# Editing a nanobody against a DUF1289 protein

The target is a DUF1289 domain-containing protein from an Armatimonadota bacterium.

Target sequence: MRRFNSEGIDRRDLVMVLQTPALVRKATVANRCLICCSYGVNAAGLCEGCSANLTEQEYRAALPWIEGTRT

Starting nanobody, numbered sequentially along the chain: EVQLVESGGGLVQPGGSLRLSCAASGFLSPFSRMSWVRQAPGKGLEWVSYIIWLGSSTNYADSVKGRFTISRDNSKNTLYLQMNSLRAEDTASYYCARRAYGRPEFDVWGQGTLVTVSS

Predicted complex (target, then binder):
Amino acid sequence: MRRFNSEGIDRRDLVMVLQTPALVRKATVANRCLICCSYGVNAAGLCEGCSANLTEQEYRAALPWIEGTRT
Amino acid sequence: EVQLVESGGGLVQPGGSLRLSCAASGFLSPFSRMSWVRQAPGKGLEWVSYIIWLGSSTNYADSVKGRFTISRDNSKNTLYLQMNSLRAEDTASYYCARRAYGRPEFDVWGQGTLVTVSS
């Protein structure tokens, strides 16, 4: 329990983060994934692996960034 | 790349207080789990506390709950551990460490700061 209690991140917050331009821009400027910090991200601030695993709601939140309708 | 540098350790009497700082350089994802982990002399690593960098969640080991408070200052890119009511058994090197979301291991560690609680 105590040594590696790594449960606690709640991906439910990802939709909110994707709707927060300052956070997305910080990730894209750094070229680091909003979720896993891996190098190399798309316009929504997500790496290829994390983008492939989005829920429908998360994908809908990311899409404006990907399609360029939000900058 | 992220680097973590701890400071604020020192010698303090039982019942005293200290605040540790961990300055991060580089990008911290809002979903990064930032942790304090300690190692008493000659002993293994013991997890102390974590905060999700977004600020949404904190948690503490039972041994420090009610006495230690983890916090962060996003504008300074800095993690804190406020330690109150210190006891001899809190003597340890204290490390800050990052775990990226979805990863099983800490991937970035600071060098540590020594806290000695002694009469």

All structures and binding effects here are computed predictions, and none has been measured.

## 1. Y101->K and E105->A

Does the mutant with Y101->K and E105->A, both in CDR3, enhance binding to the target?

No, it is predicted to reduce binding. In the starting design, the binder's Y101 rests against target I9, R11 and I35, while its E105 has no lasting partner. The mutant cannot be placed reliably on the target. A charged lysine probably suits two isoleucines less well than a ring does, though either edit could be responsible. The starting design remains the parent.

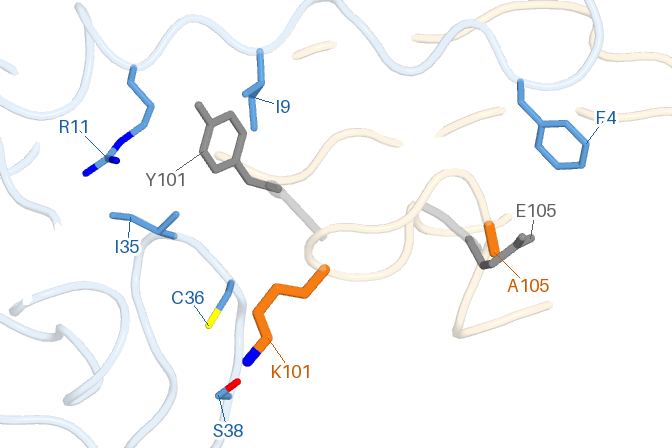
Y101->K and E105->A overlaid on the parent's pose, with old side chains gray, new ones orange, and target residues, including I9, R11 and I35, blue. Dashes in these pictures mark polar contacts in a single prediction; some don't hold up in repeat predictions, and the text doesn't count them.

## 2. Y50->S, S56->L and R103->Y

Would swapping the parent for the Y50->S, S56->L and R103->Y mutant improve our hit?

No, the prediction is a setback. All three binder positions make only glancing contact in the parent: Y50 with target N5 and E7, S56 with target D13, and R103 with target C36. The mutant's binding position is uncertain, and such light contacts do not explain the loss.

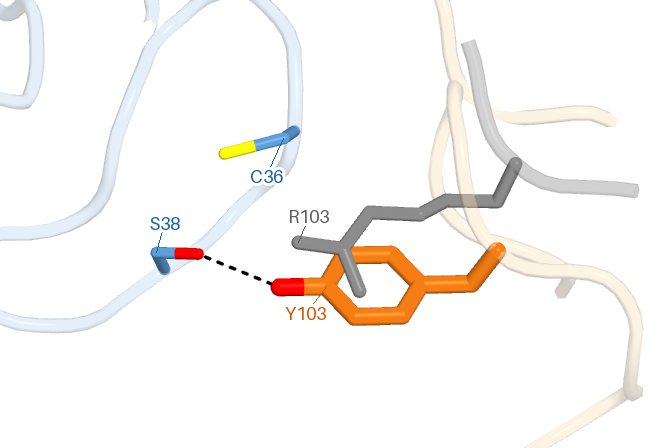
R103->Y beside target C36 and S38.

## 3. S57->T and R99->K

With S57->T in CDR2 and R99->K in CDR3, does the binder still hold onto the target as well as before?

Yes, and it is predicted to hold even better. Binder S57 had no stable contact, whereas T57 hydrogen-bonds to the backbone of target G8. Binder K99 gives up the arginine's packing against target S6. In CDR1, F27 now reaches target C37, and S29 adds a hydrogen bond to the backbone of target I35. The binder may be settling differently, but neither edit can be credited alone. This mutant becomes the parent.

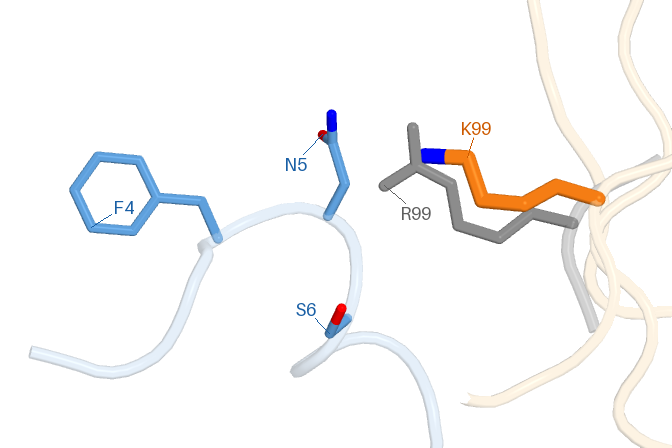
R99->K with target F4, N5 and S6.

## 4. S29->P, S56->G and K99->T

Would S29->P, S56->G and K99->T make the binder better?

Probably not; it looks far worse, with no dependable model of the complex. The parent's S29 hydrogen-bonds to the backbone of target L34 and I35, while its S56 and K99 contribute little contact. Proline has neither a hydroxyl nor a backbone NH to donate, which makes S29->P the likeliest of the three causes.

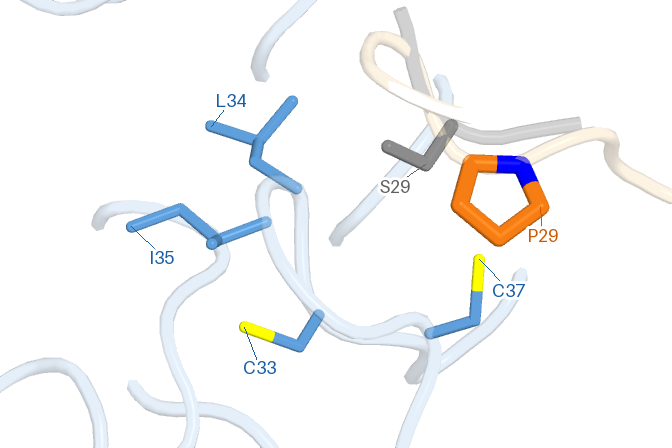
S29->P overlaid on the parent's pose, near target C33, L34, I35 and C37.

## 5. S32->R and R33->S

Do S32->R and R33->S in CDR1 make this binder stickier?

No, it is predicted to be much less sticky. The parent's S32 only grazes target C37, and its R33 only grazes target S6. The exchange preserves net charge, so placement presumably matters: arginine may crowd position 32, or be missed at 33. No trustworthy structure emerges to settle which.

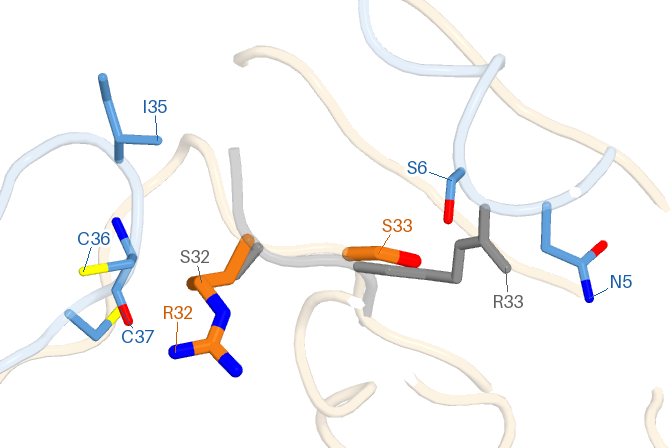
S32->R and R33->S overlaid on the parent's pose, with target N5, S6, I35, C36 and C37.

## 6. F31->L, R33->K and T57->I

Does combining F31->L, R33->K and T57->I enhance binding?

No, computed binding falls sharply, and the new contacts cannot be assigned. The parent's F31, in CDR1, lies against a mostly hydrophobic patch of target I9, D13, L14, V17 and I35, which the smaller leucine may fill poorly. The mutant also loses the hydroxyl of T57, near target G8, and shortens the side chain near target S6, so the blame cannot be divided.

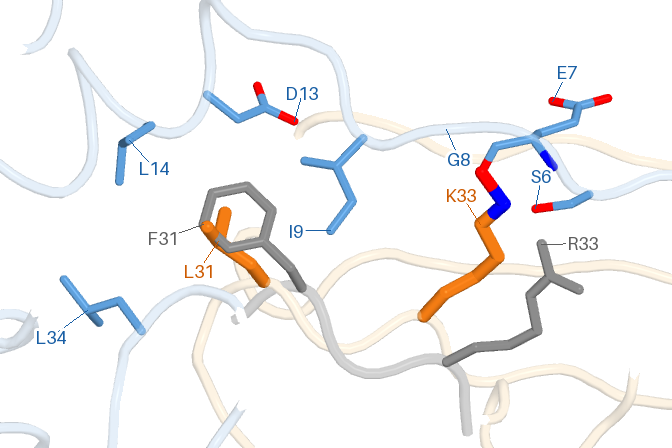
F31->L and R33->K among target residues including S6, E7, I9, D13 and L14.

## 7. F31->L, A100->L and Y101->I

Would trading the parent for the F31->L, A100->L and Y101->I mutant improve our hit?

No, a large setback is predicted, with no settled binding position. The parent's F31 and Y101 both press on target I9 and I35, and its A100 brushes target C36. All the replacements are hydrophobic, so greasiness alone seems insufficient. The flat rings may matter, or leucine may be too bulky at position 100.

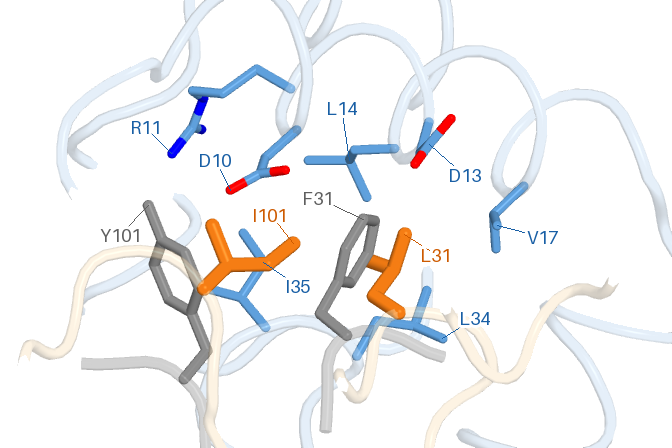
F31->L and Y101->I with target residues including R11, L14, V17 and I35.

## 8. F31->L and Y101->M

Does the F31->L and Y101->M mutant hold on as well as the parent?

No, it is expected to hold on less well, and its placement is unclear. Both binder rings facing target I9 and I35 are again removed. The loss is milder than in the previous mutant, perhaps because flexible methionine adapts better than isoleucine, or because the binder keeps A100.

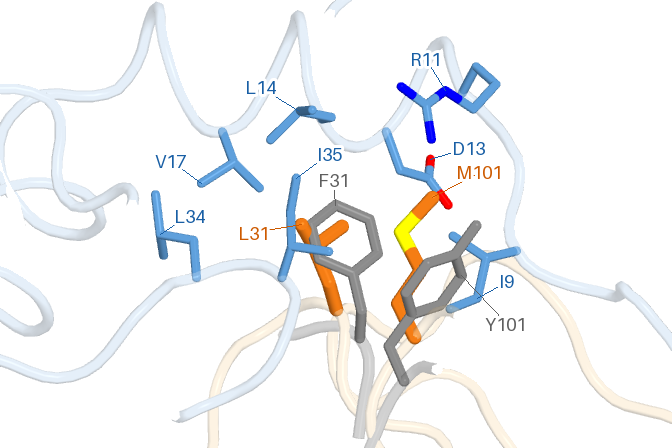
F31->L and Y101->M with target residues including I9, R11, L14 and I35.

## 9. R33->P and S56->Y

Would R33->P and S56->Y give a better binder?

Probably not; the prediction is much worse. The parent's R33 and S56 only skim target S6 and D13, respectively, so lost contacts explain little. Proline might distort the end of CDR1, or tyrosine might crowd the interface, but there is no reliable structure to check.

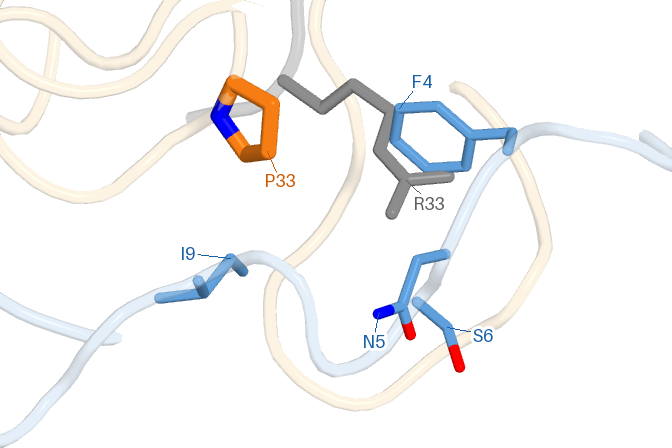
R33->P near target F4, N5, S6 and I9.

## 10. F31->H and T57->S

Do F31->H and T57->S make the binder stickier?

No, it is modelled as far less sticky, without a well-defined complex. T57->S restores the starting residue where the parent bonds to target G8. Histidine keeps a ring at binder position 31, but a smaller, more polar one that probably suits target I9, L14, V17 and I35 poorly. Every mutant replacing F31 so far has lost ground, though always alongside other edits.

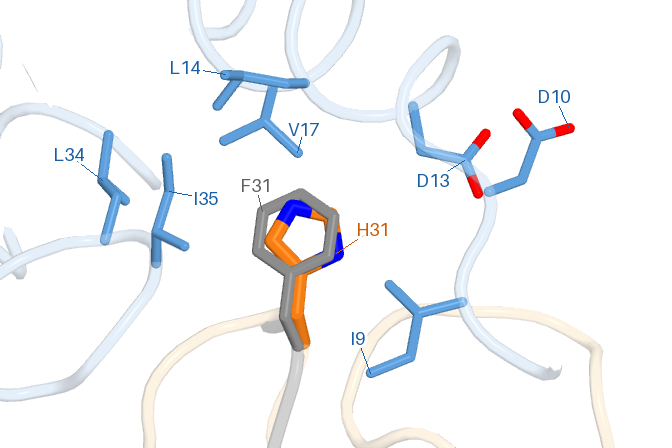
F31->H overlaid on the parent's pose, with target residues including I9, D13, L14, V17 and I35.

## 11. Y101->W

Does Y101->W alone enhance binding?

Yes, it enhances predicted binding. The binder's W101 keeps the tyrosine's contacts with target I9 and I35 and adds target R11, plausibly because its broader ring covers more surface.

Elsewhere, binder R33 gains a hydrogen bond to the backbone of target E7, binder A100 meets target C37, and binder R103 hydrogen-bonds to target S38. In exchange, CDR1 loses F27's contact with target C37, along with S29's bond to and F31's packing against target I35. This mutant is the new parent.

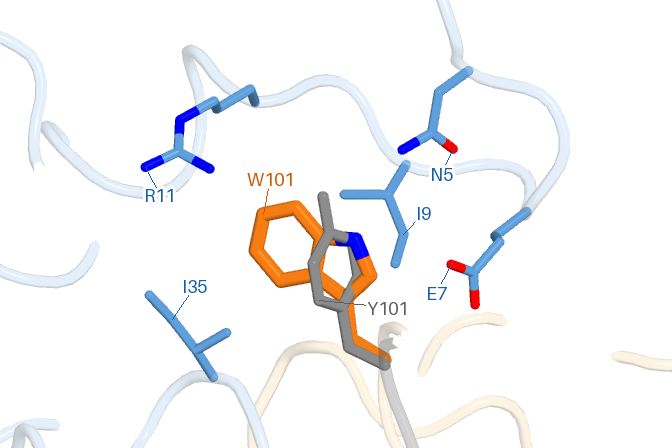
Y101->W with target N5, E7, I9, R11 and I35.

## 12. F106->P

Would replacing the parent with the F106->P mutant improve our hit?

No, it is a large computed setback. The parent's F106 has no persistent contact with the target, and the mutant cannot be positioned with confidence, so contacts offer no explanation. Proline may instead alter the shape of CDR3 in a way this particular parent cannot accommodate.

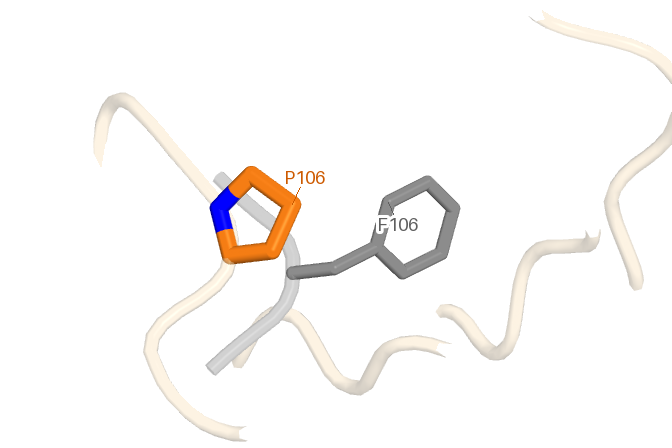
F106->P, with no target residue close enough to be drawn.

## 13. S56->T, W101->F and F106->P

With S56->T, W101->F and F106->P together, does the binder hold on as well as before?

Yes, and even better, according to the prediction. Binder T56 hydrogen-bonds to target D13, which serine only brushed. Binder F101 retains target I9 and I35, leaves R11, and picks up R3, F4 and E7. The binder's S29 and F31 regain their contacts with target I35, while its T57 loses packing against target G8 and its R103 loses the bond to target S38.

Binder P106 has no lasting target contact. The edit that hurt alone is tolerated here, perhaps because a reshaped CDR3 seats phenylalanine better than tryptophan, or because T56 compensates. No single edit earns the credit, and all three pass into the parent.

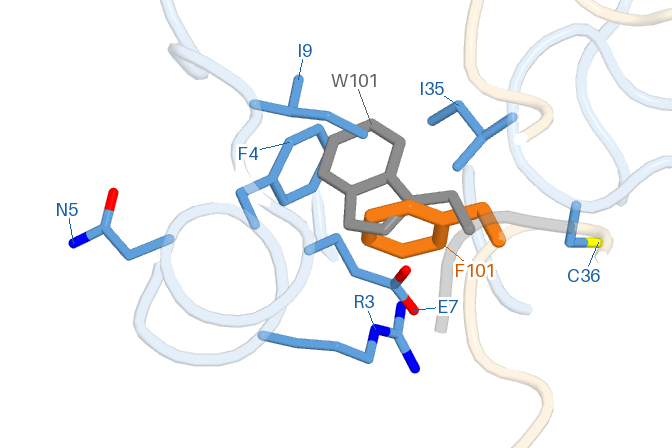
W101->F with target residues including R3, F4, E7, I9 and I35.

## 14. S32->V

Would S32->V make the binder better?

Probably not; it looks worse in the model. Valine touches target C37 as lightly as serine does, but binder S29 loses its hydrogen bond to the backbone of target I35. The branched, nonpolar side chain may nudge CDR1 out of position.

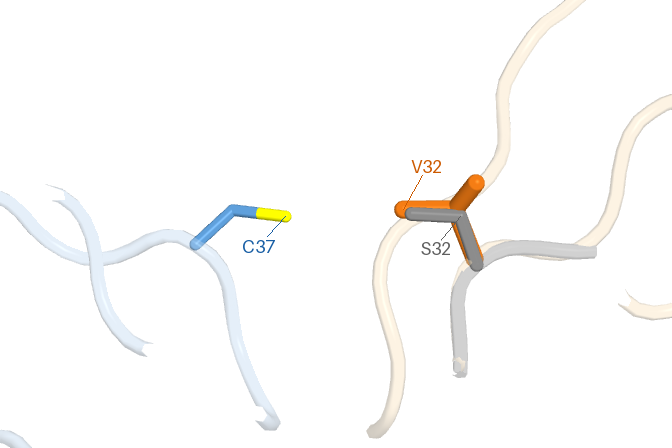
S32->V beside target C37.

## 15. T57->K

Does T57->K make this binder stickier?

No, it is predicted to be about equally sticky. The parent's T57 hydrogen-bonds to the backbone of target G8, which lysine merely grazes. That bond therefore seems dispensable in this setting. The parent keeps T57.

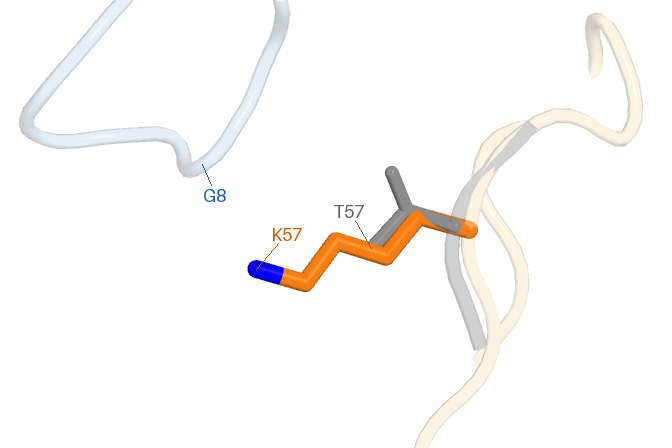
T57->K beside target G8.

## 16. S29->Q and S32->R

Does the S29->Q and S32->R mutant enhance binding?

No, predicted binding drops steeply, and no credible complex emerges. The parent's S29 bonds to the backbone of target L34 and I35, and its S32 lies by target C37. Longer side chains probably fit badly where these loops meet, consistent with the earlier losses at both positions, though neither edit is isolated here.

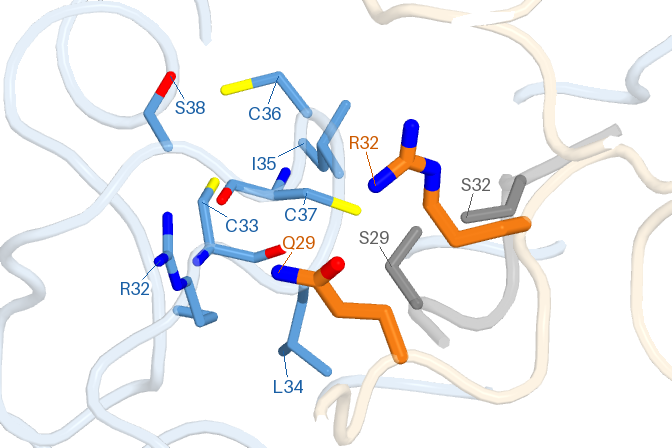
S29->Q and S32->R overlaid on the parent's pose, along target residues R32 through S38.

## What the target wants

The best design is mutant 13, which differs from the start by S56->T, S57->T, R99->K, Y101->F and F106->P. It is predicted to be far better than the start, with moderate confidence in its modelled interface.

Final sequence: EVQLVESGGGLVQPGGSLRLSCAASGFLSPFSRMSWVRQAPGKGLEWVSYIIWLGTTTNYADSVKGRFTISRDNSKNTLYLQMNSLRAEDTASYYCARKAFGRPEPDVWGQGTLVTVSS

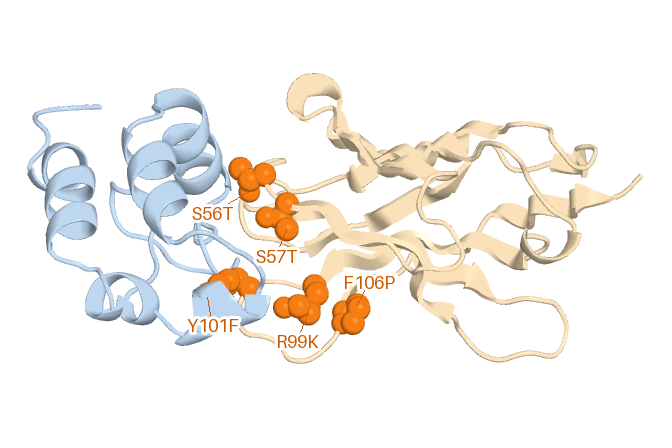
The final complex, with the target pale blue, the binder pale orange, and side chains that differ from the start as orange spheres.

The predictions favor two aromatic rings around target I9 and I35: phenylalanine at binder position 31, and phenylalanine or tryptophan at 101, depending on the accompanying edits. Hydrophobic binder residues extend this core, with F27 against target K26, A27, A30 and R32, P30 against target V17, L23 and L34, I52 against target I9, and L54 against target D13, M16 and V17.

They also favor small binder residues along the target's L34 to C37 loop, namely S29 for backbone hydrogen bonds, S32 and A100. The target's acidic residues receive polar partners. Binder T56 bonds to target D13, while target E7 takes a salt bridge from binder K99 and hydrogen bonds from binder R33 and G102. Binder position 57 accepts threonine or lysine.

The predictions disfavor aliphatic or strongly polar replacements for the two rings, larger residues at binder positions 29 and 32, and replacing R33, although most of that evidence comes from combined edits. Proline at 106 is disfavored alone, and is tolerated only in the mutant that also carries T56 and F101.